The starting design was a helical minibinder of 85 residues, set against a bacterial TfoX/Sxy family protein. The structures and binding effects described here, however believable, were computed and never measured.

Target sequence: MPHSRELAQRIAALVDGQDGVTQKHMFGGVAFLLRGNMFCGVTNNQLMVRVGPDAYEAALRRPHTTEMTFTGRPLRGFVYVNPAGFRTAPSLASWVRRAMAFVETLPPKRKRRAKPQPAKRQPTQPRSTKSTRRSGATSR

Starting binder sequence: SEELFLEYIDVYLNALRDQRVESEEEVREIAREMMEHVKKDYLYYHRLAGELDPEERRRAQRLKDKYSEEFERRFLEMQRELAAQ

Modelled complex:
């Protein structure tokens, strides 16, 4: 979507140079993450904003803002903002700042945990047959 | 790669951390639906990289099957932690 790519570029410019920011294709679009925690993104020309559970109802009352539904359910703490709500640079910057402020209250996401390494023959890992209940790579 | 698949799992679980769910049956339903999205994003990444072929589709399905129970378990644990607050 040309407009979705343009929006993603605007967000990238706002966060350029910020330590710990990465992007991933997900949620049907592009997500921006701060130290592994998603804070905003773009899908279908809408802005996704993670405002968190405490600010959720207030965010939904803002103009041009709607529930973000995923799997047929509202995703609590996330909203969609339609184009009129981020048309100007200050309006987009305000949403991005809100999202980053929320995510900064979360514990830092630990680095991706080391995947189990069955090669060691070791004392730690079971073989997997299809059951993640067998610890899907657990640990010991 | 499997590492990429697990990265998607971690991001999706984090996005679910504030969702209150009323039953284990609903936890399983949501987990199943989320794992389909994990697989979809994994495959989309490979499509953009020019690496999507039938073998990668089969691998994506195997990874989804391999990690579905772990995703469900972690989501249920998050629900228990949320309920304790």
């Amino acid at each position: 979507m040309p407009h979705s790519r343009e929006l993603a570029q605007r967000i990238a410019a706002l966060v350029d140079g910020q330590d710990g920011v990465t992007q991933k294709h997900m949620f049907g679009g592009v997500a921006f993450l701060l130290r592994g925690n998603m804070f905003c993104g773009v899908t279908n020309n809408q802005l996704m904003v993670r405002v968190g559970p405490d600010a959720y109802e207030a965010a939904l009352r803002r103009p041009h803002t709607t529930e973000m539904t995923f799997t047929g359910r509202p995703l609590r703490g996330f909203v969609y903002v339609n184009p009129a709500g981020f048309r100007t640079a200050p309006s987009l910057a305000s949403w991005v700042r809100r999202a980053m402020a929320f995510v900064e209250t979360l514990p830092p996401k630990r680095k991706r945990r080391a995947k189990p390494q069955p090669a060691k023959r070791q004392p730690t890992q079971p073989r997997s047959t299809k059951s993640t209940r067998r610890s899907g790579a657990t640990s010991r | 790669s499997e590492e990429l698949f697990l990265e998607y799992i971690d991001v999706y679980l984090n996005a679910l951390r504030d969702q209150r769910v009323e039953s284990e049956e609903e936890v399983r339903e949501i987990a199943r639906e989320m794992m389909e999205h994990v697989k979809k994003d994994y495959l989309y990444y490979h499509r953009l990289a020019g690496e999507l072929d039938p073998e990668e589709r089969r691998r994506a399905q195997r990874l989804k099957d391999k990690y579905s129970e772990e995703f469900e378990r972690r989501f249920l644990e998050m629900q228990r932690e949320l309920a304790a607050q």

Along the binder's first helix, E7 formed a salt bridge with target K24, while Y8, V11, Y12 and A15 lay against a largely hydrophobic surface that included target M26, F27, L33, F70 and F78. Binder N14 hydrogen-bonded to target N37 and R50, and Q19, in the following loop, reached target L75 and R76. The second helix ran from the target's R73, past T71 and F70, to H25. Each mutant was built on the best design so far, the incumbent, and compared with it.

The binder was first changed by E7V and Y67W. What followed for predicted binding was severe impairment. Valine rested against target K24 and M26 but could not form the glutamate's salt bridge, and the binder shifted. Position 67, in the third helix, had no lasting target contact before or after, so any effect of the tryptophan was probably indirect.

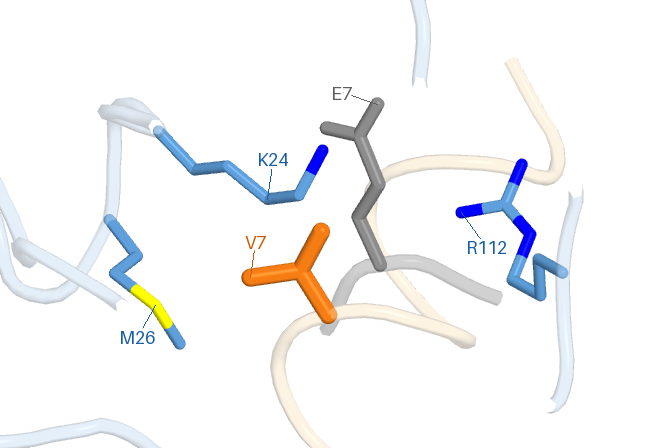
E7V near target K24, M26 and R112, with the old binder laid onto the new pose, the old side chain gray, the new one orange and target residues blue. In every panel, a dashed line is a polar contact in that particular model; the text follows the consensus of the predictions, so the two can differ.

The model suggested that Q19L with E33M left affinity for the target far lower than before. Leucine lay against target F70 and L75 but lacked the amide with which binder Q19 had hydrogen-bonded to the backbone of target R76. Methionine at 33 kept the contact with target T71 and gave up a salt bridge to R73. Either polar loss could have mattered.

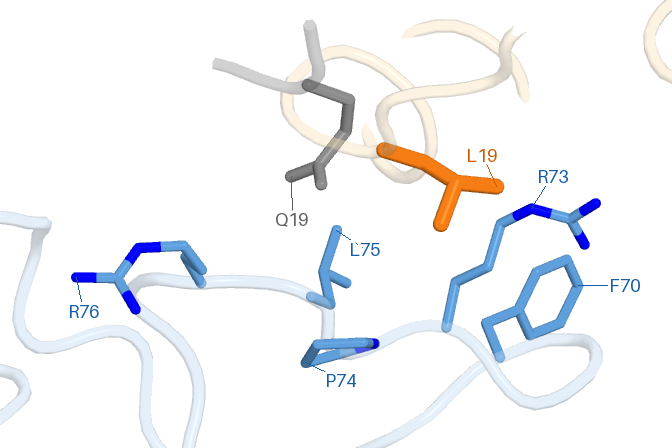
Q19L beside target F70, R73, P74, L75 and R76.

Carrying E7Q and N14Q, the binder was greatly impaired in computed binding relative to the incumbent. Its salt bridge to target K24 gave way to simple packing. Glutamine at 14, one methylene longer than asparagine, still bonded to target R50 but exchanged N37 for the backbone of G36 and M38. That extra reach may have pushed the first helix out of position.

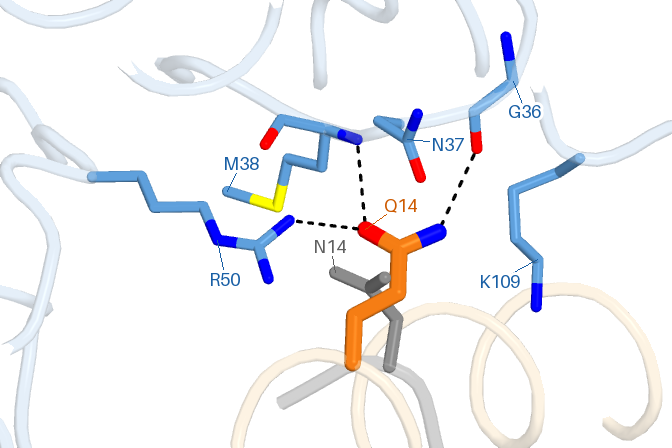
N14Q among target G36, N37, M38, R50 and K109, with the old binder laid onto the new pose.

Next came M34E and Y44R, both in the second helix, and predicted binding weakened. Binder M34 had nestled against target F70 and T71, whereas glutamate only hydrogen-bonded to T71. Arginine at 44 left target H25 for G28. Binder H37 also slipped off F70, suggesting that reduced cover of this aromatic ring was part of the cost.

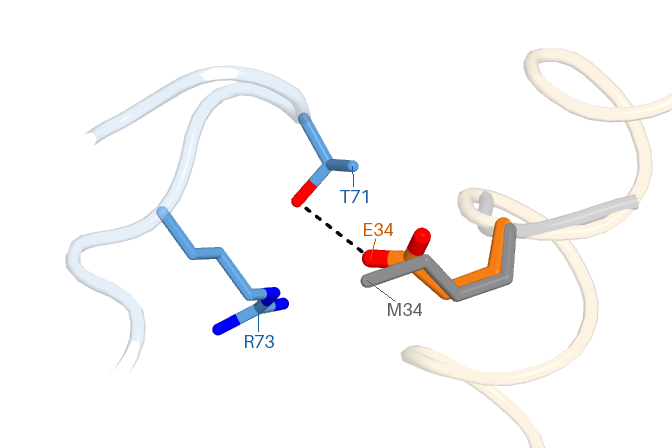
M34E near target T71 and R73, with the old binder laid onto the new pose.

According to the model, Y8M with K66E left affinity higher than before, and this mutant became the incumbent. Methionine dropped the tyrosine's contacts with target H25, including a backbone hydrogen bond, but stayed against M26, and binder V11 gained target F27. A flexible hydrophobic side chain may have let the first helix settle better. E66, in the third helix, only grazed target P118, though its share was not tested separately.

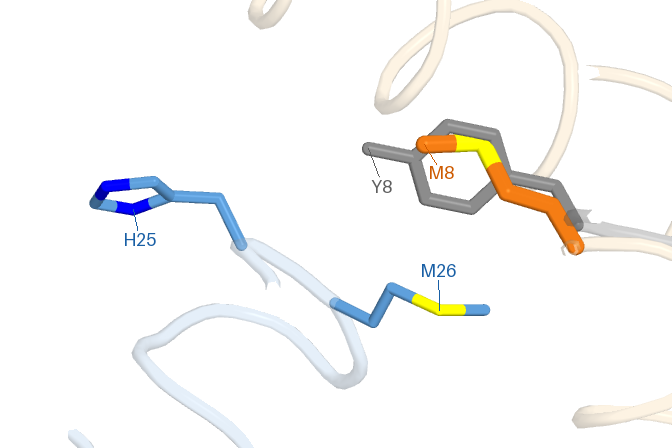
Y8M beside target H25 and M26.

With L6Y and Y12V, the binder was much poorer than the incumbent in modelled binding. Binder Y12 had spanned target M26, F27 and F70 and hydrogen-bonded to the F27 backbone. The small valine touched only T71, and neighbouring V11 was displaced from its own patch. Position 6 moved from target R112 to P116. Removing the central aromatic ring seemed the likelier cause.

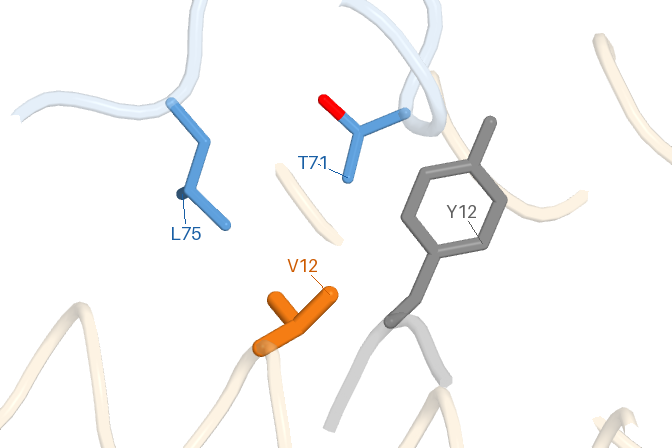
Y12V near target T71 and L75, with the old binder laid onto the new pose.

The swaps I30W and R74Y were followed by a steep fall in predicted binding. Tryptophan extended the isoleucine's contact with target R73 to T71 and L75, and tyrosine at binder position 74 removed a like-charge encounter with target R112. Both looked helpful locally, but the pose moved and binder Y12 and A15 lost interactions with target F27. Added bulk may have disturbed the central fit.

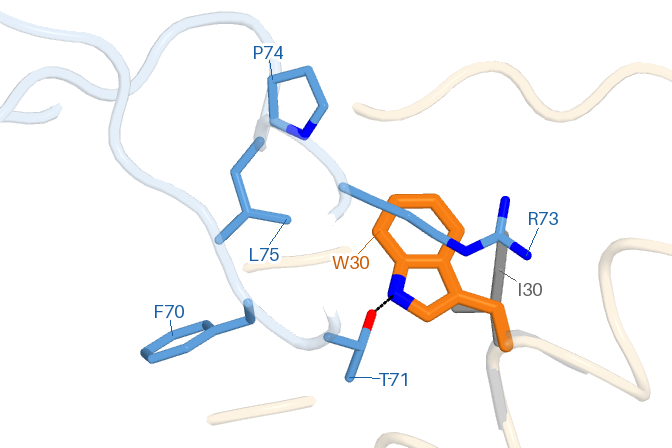
I30W among target F70, T71, R73, P74 and L75, with the old binder laid onto the new pose.

The calculation put affinity with D10K and Q19Y far below the incumbent's. Binder D10 had paired with target R112 and touched K109, while lysine, sharing their charge, found no stable partner. Tyrosine at 19 lay against target R73 and L75 without the glutamine's hydrogen bonds to the P74 and R76 backbone. As with leucine, packing apparently could not replace those bonds, although the charge reversal could also have hurt.

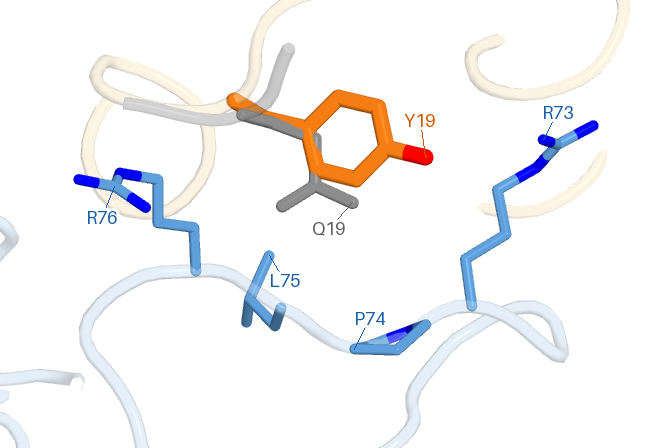
Q19Y beside target R73, P74, L75 and R76.

Carrying E33A and H37E, the binder was improved in predicted binding and took over as incumbent. Alanine preserved the contact with target T71 using just a methyl group. Glutamate at 37 touched both target F70 and T71, where histidine had touched F70 alone, and binder M34 let go of T71. The pair may have seated the second helix more comfortably, but neither swap could be credited individually.

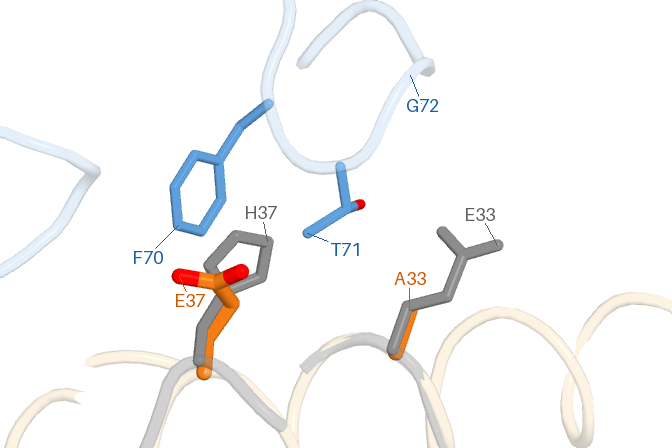
H37E and E33A near target F70, T71 and G72.

The binder was then changed by Y45E and E56T. The computed result was stronger binding, and both swaps were carried forward. Like the tyrosine, glutamate at 45 lay against target H25 and bonded to its backbone, but it also bonded to the histidine side chain, a good partner for a carboxylate. That offered a plausible explanation, since position 56 stayed clear of the target.

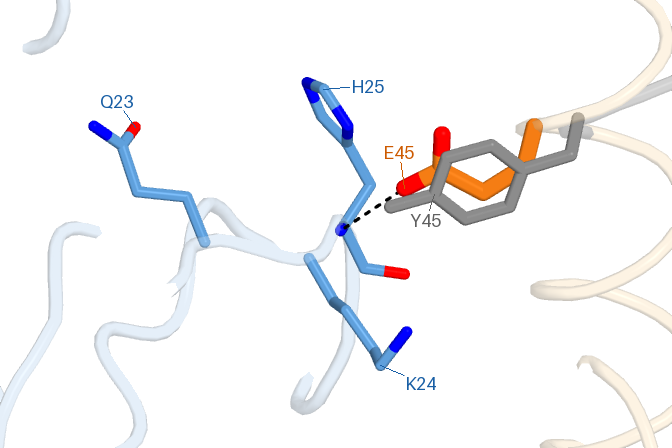
Y45E beside target Q23, K24 and H25.

The model indicated that D41A with Y44P left affinity far lower than before. Alanine lost the aspartate's contact with target M26 and hardly reached H25, while proline lost the tyrosine's hold on H25. Proline also lacks the backbone NH that a helix needs, so the second helix may have been distorted. Even binder M8, V11 and Y12, on the first helix, shed contacts.

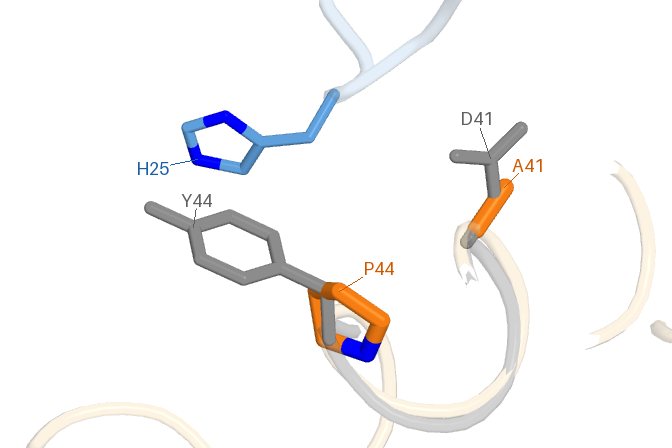
D41A and Y44P near target H25, with the old binder laid onto the new pose.

Bearing M34K and E45I, the binder fell far behind the incumbent in predicted binding. No reliable pose emerged, so the new contacts could not be read. On chemical grounds, lysine put a charge where methionine had met target F70, as glutamate had done earlier, and isoleucine could not repeat the side-chain hydrogen bonds of binder E45 to target H25.

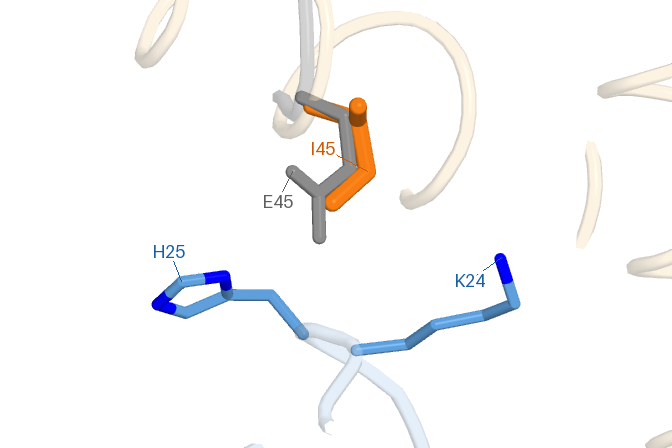
E45I near target K24 and H25, with the mutant laid onto the earlier design's pose.

Another mutant combined D10A and A33L. What followed for modelled binding was little net change, and the incumbent stayed. Alanine at 10 surrendered the salt bridge to target R112, while leucine at 33 touched target T71 just as alanine had. Unless the two effects cancelled, the bridge was dispensable and position 33 had room for a larger side chain.

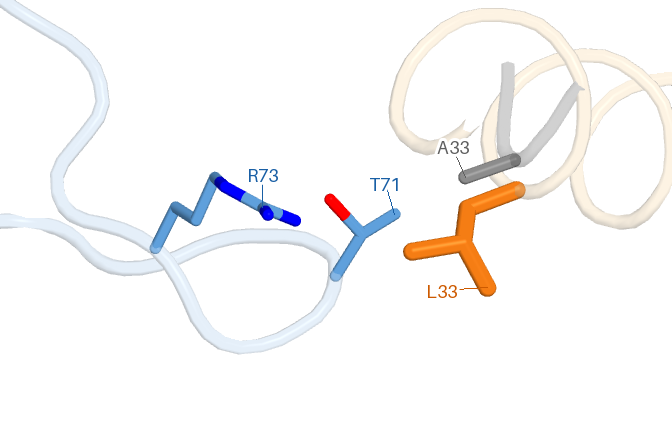
A33L beside target T71 and R73.

The model suggested that E2Q with E7Q left affinity about where it was, so neither was kept. Position 2 had no persistent target contact. Glutamine at 7 replaced the salt bridge to target K24 with a hydrogen bond, while binder E45 and L48 loosened from target H25. A neutral polar residue could apparently serve at 7, which pointed toward N14Q in the earlier pairing, although the background had since changed.

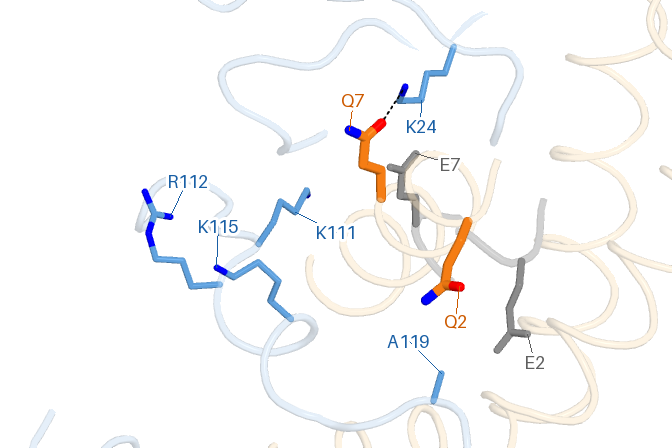
E7Q and E2Q with target K24, K111, R112, K115 and A119.

Carrying R17Y and Q19W, the binder was heavily impaired in computed binding against the incumbent. Position 17 moved from target L106 to R110. Tryptophan at 19 spread over target R73, P74 and L75 but lost the hydrogen bond to the R76 backbone. Leucine and tyrosine had lost it too, which strengthened the case for glutamine, though each had come with another swap.

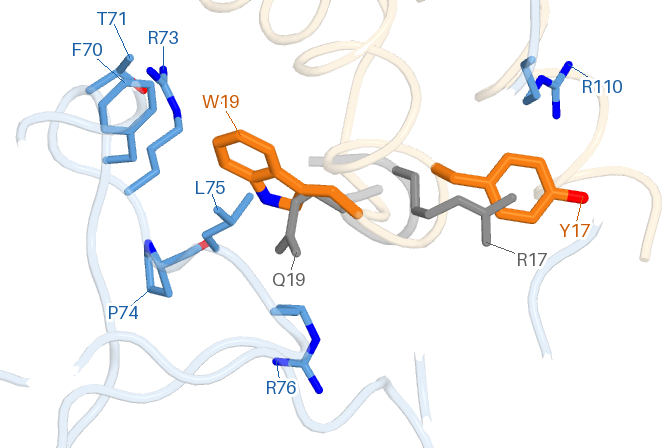
Q19W and R17Y among target F70, T71, R73, P74, L75, R76 and R110.

With the swaps N14Y and R74L came a large predicted loss of binding. Tyrosine at 14 kept a backbone hydrogen bond to target R50, but its ring lay against K109, abandoning the asparagine's side-chain bonds to N37 and R50. Binder position 74 made no sustained contact either way. Like glutamine, tyrosine was probably too long for the site at 14.

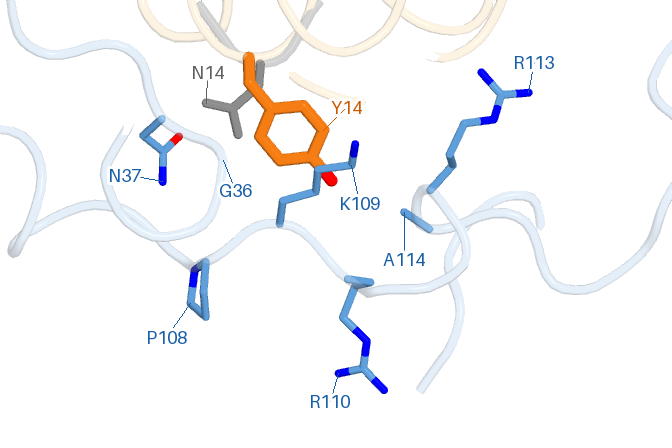
N14Y with target G36, N37, P108, K109, R110, R113 and A114, the old binder laid onto the new pose.

In the model, R73I with R74M, both in the binder's third helix, left affinity lower than before. Neither position held a steady target contact before or after, so direct contacts did not explain the result. The pose did shift, and binder E45 and L48 lost interactions with target H25, hinting at an indirect effect.

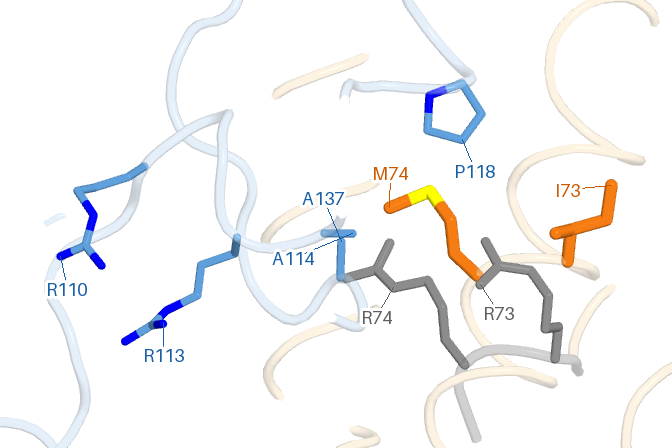
Binder swaps R74M and R73I with target R110, R113, A114, P118 and A137.

Carrying N14S and P54E, the binder was essentially unchanged in predicted binding, and the incumbent remained. Serine retained the hydrogen bonds to target N37 and R50, giving up only the asparagine's packing against N37. Position 54 stayed out of the interface. Set beside glutamine and tyrosine, this suggested that position 14 suited a short polar side chain.

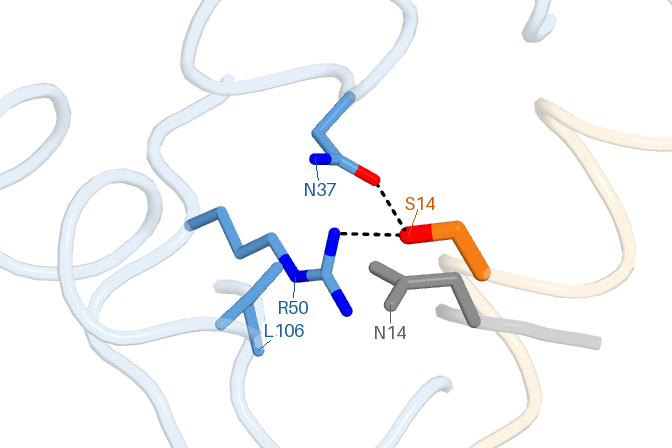
N14S beside target N37, R50 and L106.

The best design overall carried Y8M, K66E, E33A, H37E, Y45E and E56T. It was predicted to bind far better than the starting design, with a confidently modelled interface.

Final binder sequence: SEELFLEMIDVYLNALRDQRVESEEEVREIARAMMEEVKKDYLYEHRLAGELDPETRRRAQRLKDEYSEEFERRFLEMQRELAAQ

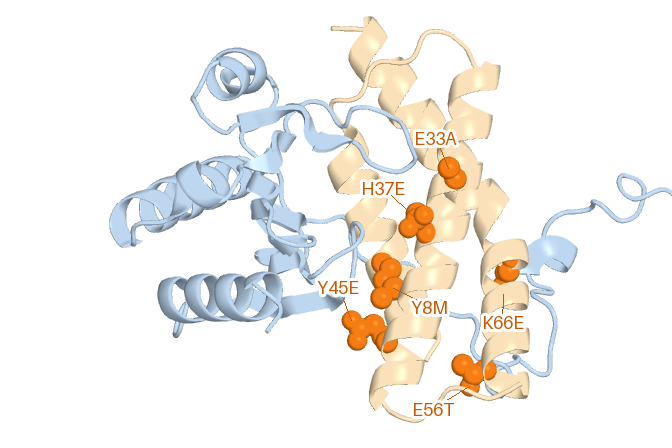
The whole final complex, with the target pale blue, the binder pale orange and the side chains that differ from the start as orange spheres.

Because the swaps came in pairs, the preferences of single positions remained inferences. The predictions favored a hydrophobic face on the binder's first helix, with M8, V11, an aromatic Y12 and A15 covering target M26, F27, L33, F70 and F78. Around it they favored well-placed hydrogen bonds: a short asparagine or serine at 14 for target N37 and R50, glutamine at 19 for the R76 backbone, and glutamate or glutamine at 7 for K24. On the second helix they favored methionine at 34 against target F70, alanine or leucine at 33 with glutamate at 37 beside T71, and Y44 and E45 at H25.

The predictions weighed against shrinking binder Y12, enlarging positions 14 or 30, putting hydrophobic or aromatic residues at 19, charging position 34 and placing proline in the second helix. They also cautioned against hydrophobic replacements for the binder's R73 and R74, even though these made no steady target contact in the best design.